The target is an IreB family regulatory phosphoprotein from Bacillota.

Target sequence: MTDGERLKIIYSALRERGYAPVNQIVGFILSGDPTYITNHNGARSLAGRINRNELLSEIVTAYMEQFAD

Starting binder sequence: SDKEKKKKFIKVIIKILLKILKVQNGINALKKSGDDSDEAKKEIEKLKKIALPLVKKAQKYVRKELPKGNKAAKIFLEILDALEDFIENQ

All structures here are computed, as is the direction of each change in binding, and none has been checked by experiment.

## Variant 1

The binder replacement p.Ala72Tyr comes out behind the starting design in the prediction. Ala72, on helix 3, rests against the target's Tyr63 and Phe67. The variant cannot be placed reliably, so it is only an inference that tyrosine crowds these rings.

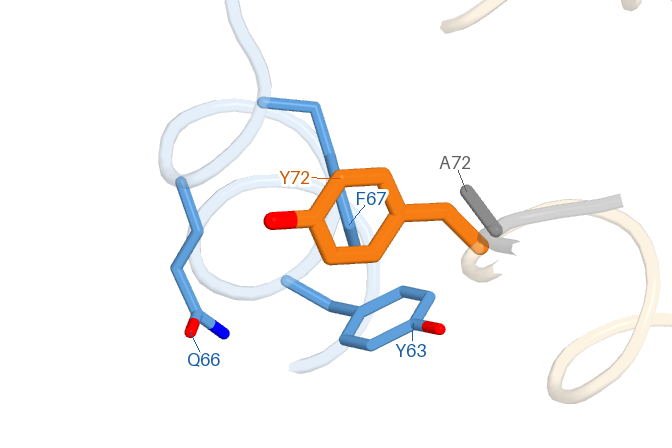
The p.Ala72Tyr variant on the earlier pose, with the old side chain gray, the new one orange, and target Tyr63, Gln66 and Phe67 blue. The close-ups each come from a single predicted structure, whose polar contacts are dashed; the description keeps to bonds found in a majority of the models.

## Variant 2

With p.Asn70Asp, the prediction is level with the start, which is retained. Neither side chain at this loop position keeps a steady hold on the target, and a new contact between binder Leu21 and target Arg52 brings no evident advantage.

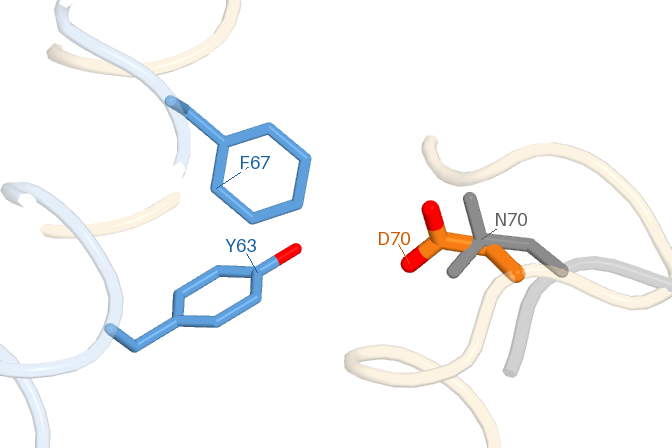
The p.Asn70Asp site near target Tyr63 and Phe67, with the old binder on the new pose.

## Variant 3

The pair p.Lys6Ile/p.Ile13Tyr, on helix 1, comes out behind. Lys6 lies against target Met64, hydrogen-bonds to the Phe67 backbone and forms a salt bridge with Asp69, while binder Ile13 grazes target Val60. Isoleucine cannot make lysine's polar interactions, but the variant's pose is uncertain and either replacement could be responsible.

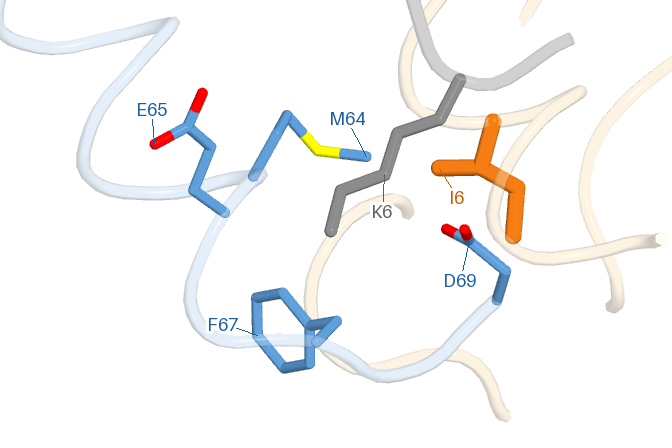
The p.Lys6Ile replacement on the earlier pose, near target Met64, Phe67 and Asp69.

## Variant 4

The prediction puts p.Leu83Tyr behind the start. Leu83, on helix 3, meets target Leu30. No dependable pose emerges for tyrosine, whose larger, hydroxyl-bearing ring may fit this aliphatic contact poorly.

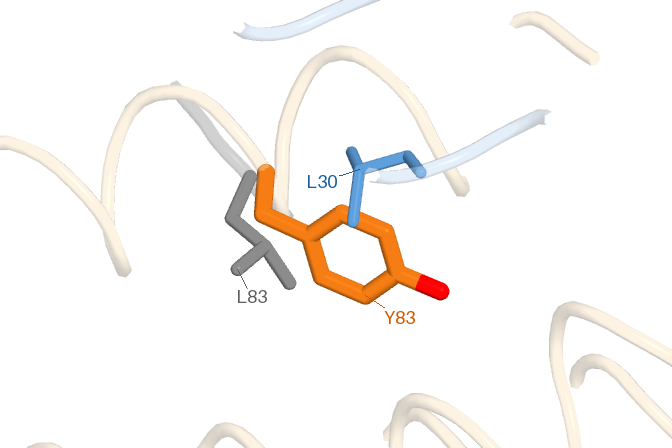
The p.Leu83Tyr replacement on the earlier pose, beside target Leu30.

## Variant 5

On its own, p.Ile13Val comes out behind. Ile13 only brushes target Val60, and the variant has no trustworthy placement. Valine may be too short, though so marginal a contact explains little.

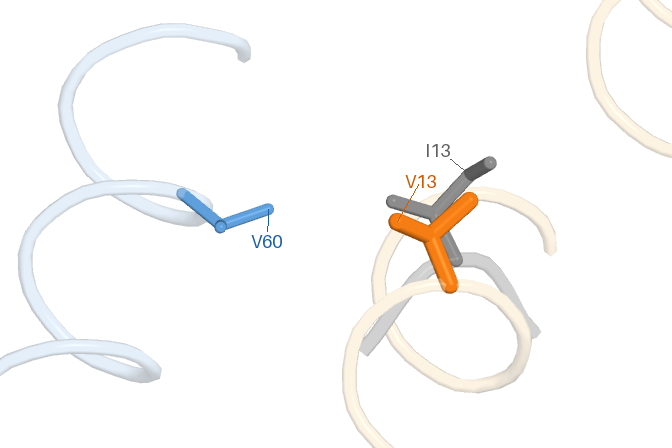
The p.Ile13Val site beside target Val60.

## Variant 6

Together, p.Gln24Arg/p.Asn28Pro/p.Lys71Leu fall behind in the prediction. Binder Gln24 and Lys71 scarcely reach target Leu30 and Tyr63, respectively, whereas Asn28 hydrogen-bonds to the target backbone at Leu30 and Ser31. Proline would remove those bonds and could distort helix 1, but its share is not isolated and the pose is unresolved.

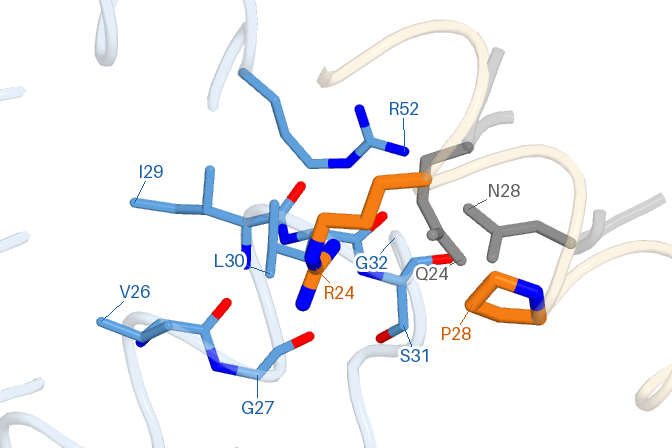
The p.Gln24Arg/p.Asn28Pro replacements on the earlier pose, near target Leu30, Ser31 and Arg52.

## Variant 7

The combination p.Lys6Asn/p.Ile13His comes out behind the start. With no reliable pose, the likely costs are losing lysine's salt bridge to target Asp69 and bringing a polar ring near target Val60.

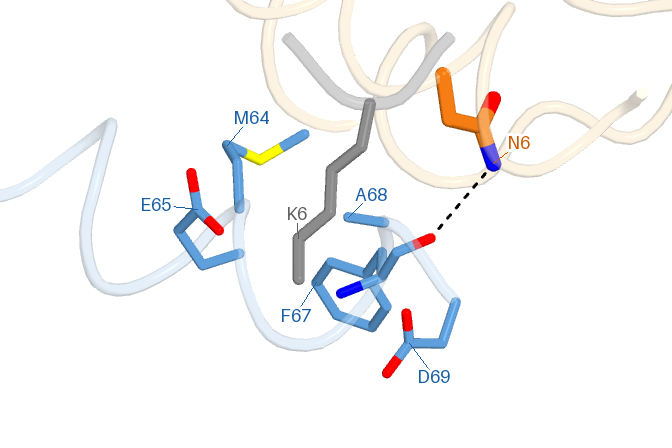
The p.Lys6Asn site with target Met64, Phe67 and Asp69.

## Variant 8

For p.Phe9Val/p.Ile10Met/p.Ala72Val, the prediction leaves the starting design ahead. Originally, Phe9 touches target Met64, Ile10 touches target Thr61 and Met64, and Ala72 meets target Tyr63 and Phe67. The new arrangement is uncertain, so the loss cannot be traced to any one site.

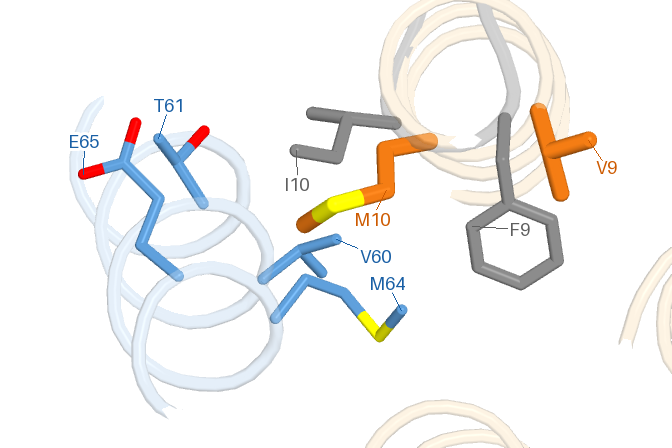
The p.Phe9Val/p.Ile10Met replacements on the earlier pose, near target Val60, Thr61 and Met64.

## Variant 9

The pair p.Ile10Lys/p.Ile79Phe comes out far ahead in the prediction and becomes the best design so far. Ile79, on helix 3, has no steady partner, but Phe79 reaches target Val22, Val26, Ile29, Leu56 and Ile59. Its ring plausibly fills a hydrophobic hollow between the target's helices that isoleucine leaves empty.

Lys10 meets target Val60 in place of Thr61 and Met64. Other contacts shift too, with binder Ile87 gaining target Leu30 and binder Phe76 losing target Met64. Both replacements may contribute to the gain.

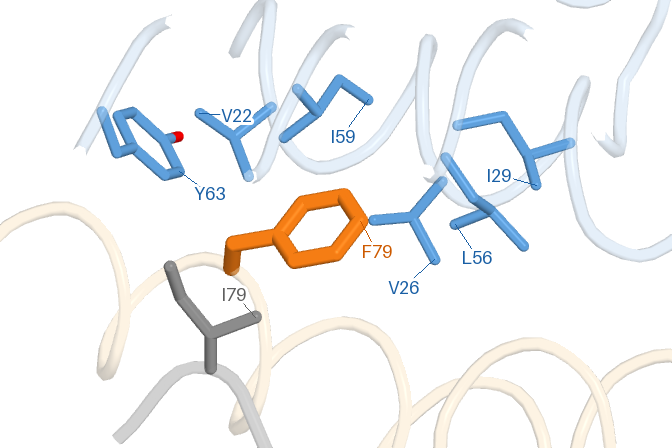
The p.Ile79Phe site among target Val22, Val26, Ile29, Leu56, Ile59 and Tyr63.

## Variant 10

Against this new design, p.Lys10Arg/p.Leu83Ser/p.Phe86Ser comes out far behind. Leu83 covers target Val26 and Leu30, and Phe86 covers target Gly27, Leu30 and Tyr36. Small polar serines would probably leave that patch bare, although the variant cannot be positioned with confidence and arginine may also matter.

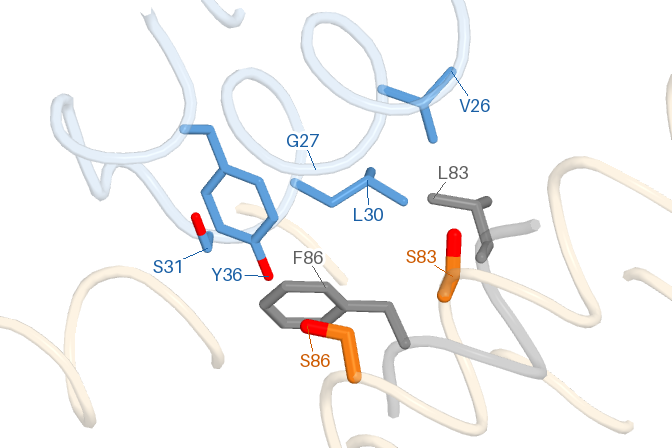
The p.Leu83Ser/p.Phe86Ser sites with target Val26, Gly27, Leu30 and Tyr36.

## Variant 11

The single replacement p.Lys10Leu lands far behind in the prediction. Leucine keeps lysine's contact with target Val60 and adds Met64, so the contacts do not explain the loss. More hydrophobic contact is not automatically an advantage, and Lys10 stays.

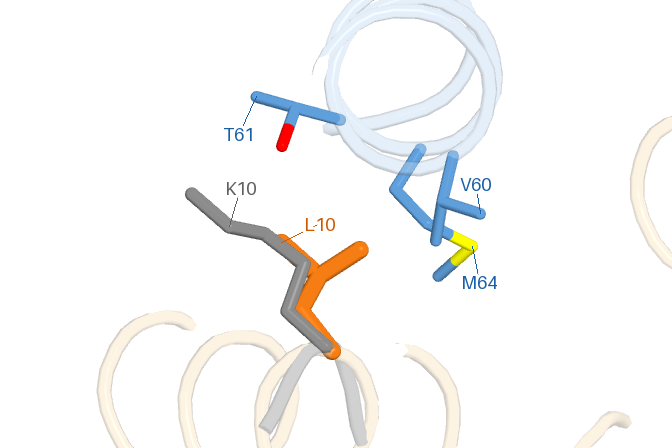
The p.Lys10Leu site facing target Val60, Thr61 and Met64.

## Variant 12

With p.Ile75Glu, the design comes out ahead, and the replacement is carried forward. Both side chains lean from helix 3 onto target Tyr63, while binder Phe79 loses touch with target Ile29. No new contact accounts for the gain, but a charged tip may suit what is perhaps a partly exposed position.

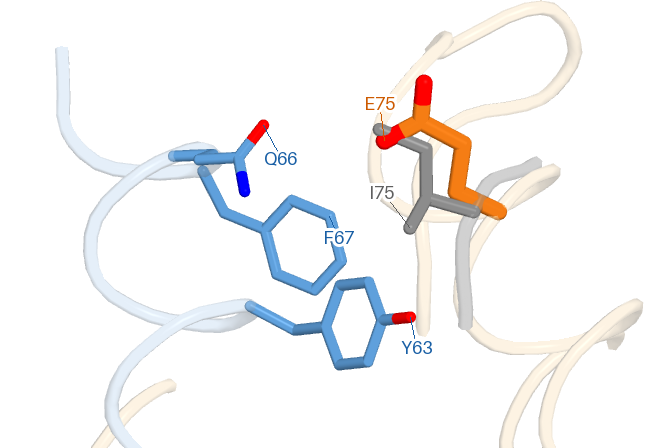
The p.Ile75Glu site with target Tyr63, Gln66 and Phe67.

## Variant 13

The prediction places p.Leu18Phe/p.Asn70Asp/p.Leu83Ile ahead, making it the best design so far. On helix 1, Phe18 keeps leucine's contact with target Asn53 and extends to Leu56. Asp70 trades contact with target Phe67 for a hydrogen bond to the Ala68 backbone, and Ile83 still covers target Val26 and Leu30.

Binder Lys6 also regains its salt bridge to target Asp69. The credit cannot be divided, although p.Asn70Asp alone is neutral in the starting design.

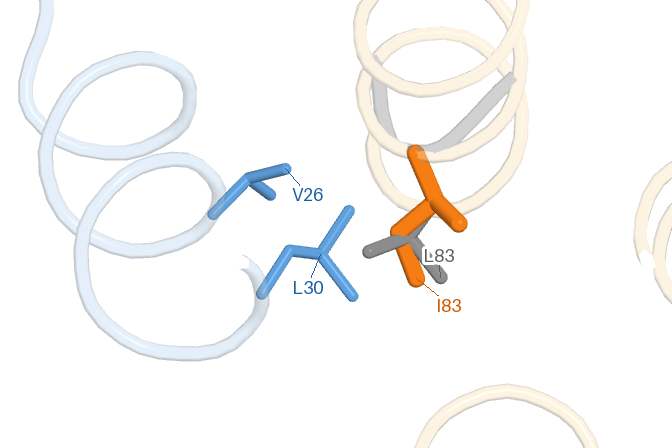
The p.Leu83Ile site against target Val26 and Leu30.

## Variant 14

Adding p.Ala72Val leaves the prediction about level, so it is not kept. Valine retains alanine's contacts with target Gln66 and Phe67 and adds Tyr63, while binder Glu75 loses that tyrosine and binder Asp70 loses its hydrogen bond. The site apparently tolerates a modest increase in size better than a tyrosine.

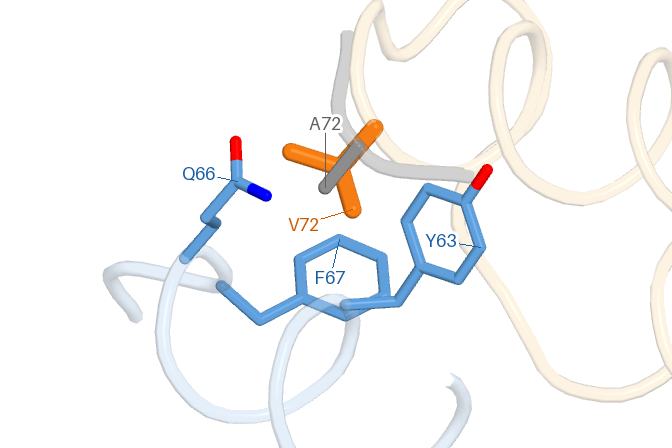
The p.Ala72Val site beside target Tyr63, Gln66 and Phe67.

## Variant 15

The charge reversal p.Glu75Arg comes out roughly even, and Glu75 remains. Arginine still lies on target Tyr63 and adds a hydrogen bond to Gln66. Since either charge serves, glutamate's advantage over isoleucine probably reflects polarity more than a specific charge pairing.

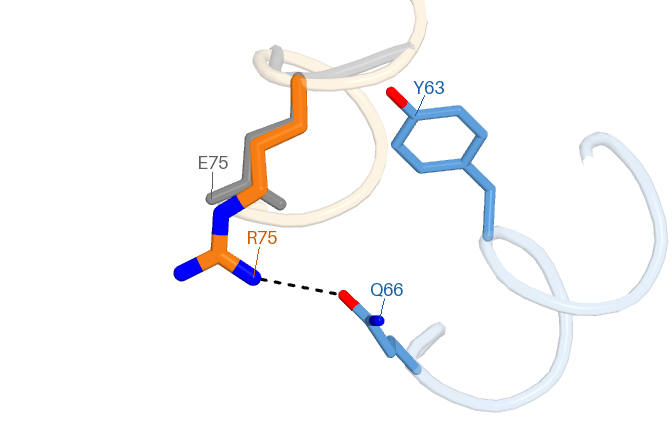
The p.Glu75Arg site with target Tyr63 and Gln66.

## Variant 16

The pair p.Ile13Phe/p.Leu21Glu finishes far behind in the prediction. Phe13 keeps isoleucine's contact with target Val60. Leu21, on helix 1, nestles among target Ile29, Leu30, Arg52, Asn53 and Leu56, whereas glutamate retains only Leu56. Putting a carboxylate in that largely hydrophobic seat is the likelier cost, though it is not tested alone.

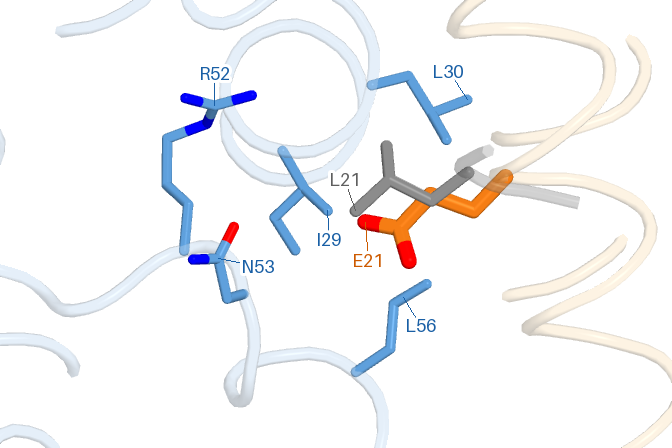
The p.Leu21Glu site among target Ile29, Leu30, Arg52, Asn53 and Leu56.

## Variant 17

The prediction for p.Lys7Trp is essentially unchanged, and the replacement is not adopted. Lys7, on helix 1, only skims target Met64, and tryptophan finds no lasting partner, so its large ring seems to go unused.

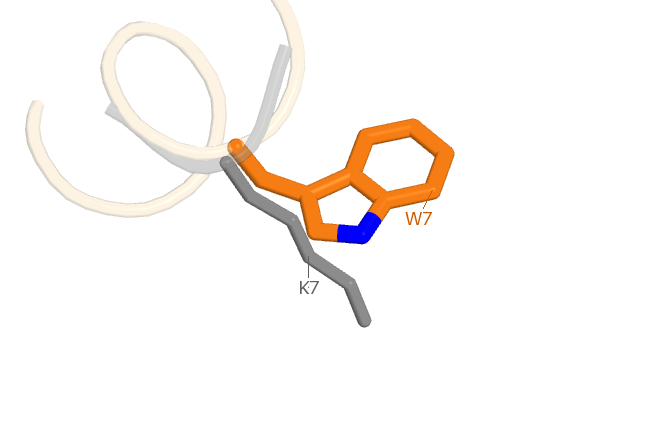
The p.Lys7Trp site, with no target residue close enough to draw.

## Variant 18

Combined, p.Lys10Tyr/p.Ile83Ala/p.Ile87Val come out behind the best design so far. Tyr10 touches target Val60 and Met64 but lacks the hydrogen bond that Lys10 now makes to target Thr61. Ala83 hardly reaches target Val26 and Leu30, and binder position 87 stays marginal. The lost bond and thinner packing could both contribute.

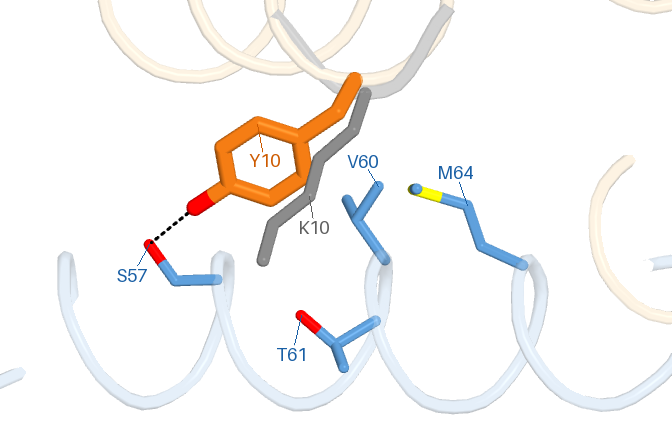
The p.Lys10Tyr site near target Ser57, Val60, Thr61 and Met64.

## Variant 19

With p.Gln24Tyr, the design comes out behind in the prediction. Both residues touch target Leu30 from helix 1, but binder Leu21 loses target Ile29 and Asn53, and binder Ile83 loses target Leu30. The ring may disturb its neighbours, outweighing new contacts from binder Phe86 to target Val26 and Tyr36.

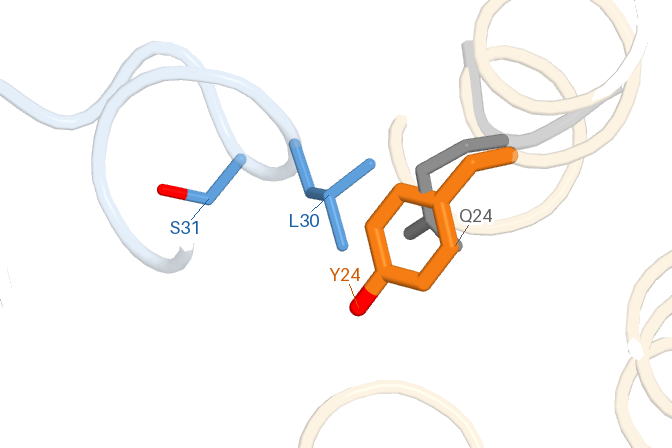
The p.Gln24Tyr site beside target Leu30 and Ser31.

## The overall best design

Variant 13 is the best overall and comes out far ahead of the start in the prediction. It carries p.Ile10Lys/p.Leu18Phe/p.Asn70Asp/p.Ile75Glu/p.Ile79Phe/p.Leu83Ile, and its interface is modelled with confidence.

Final binder sequence: SDKEKKKKFKKVIIKILFKILKVQNGINALKKSGDDSDEAKKEIEKLKKIALPLVKKAQKYVRKELPKGDKAAKEFLEFLDAIEDFIENQ

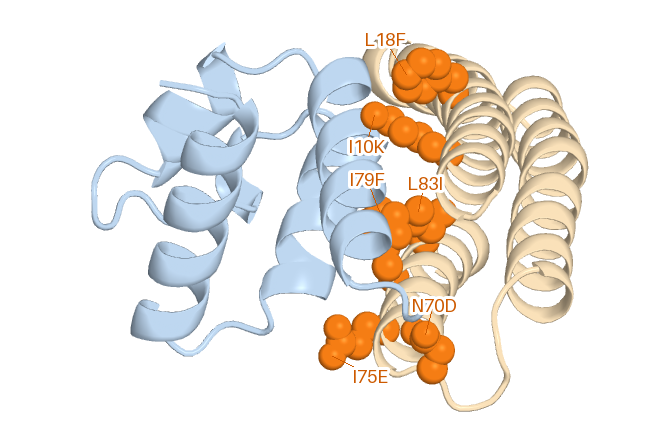
The final complex, with the target pale blue, the binder pale orange and side chains that differ from the start as orange spheres.

## What this target wants

The predictions favor a hydrophobic face built from binder helices 1 and 3. Phe79 sits between the target's helices, Leu21 and Phe18 gather around target Leu56, and Phe76 covers target Val60 and Tyr63. Leucine or isoleucine at binder position 83 joins Phe86 over target Leu30. Much of the support for these choices comes from modelled contacts and combined replacements.

Around that face, the predictions favor polar binder residues: lysine at 10 near target Thr61, lysine at 6 near target Asp69, and a long charged residue of either sign at 75. Asn25 and Asn28 supply hydrogen bonds to target Arg52 and the Leu30 backbone, respectively.

Single replacements argue against tyrosine at binder positions 24, 72 and 83, leucine at 10 and valine at 13. Less directly, the predictions disfavor a charge at 21, proline at 28, and small side chains at 83 and 86.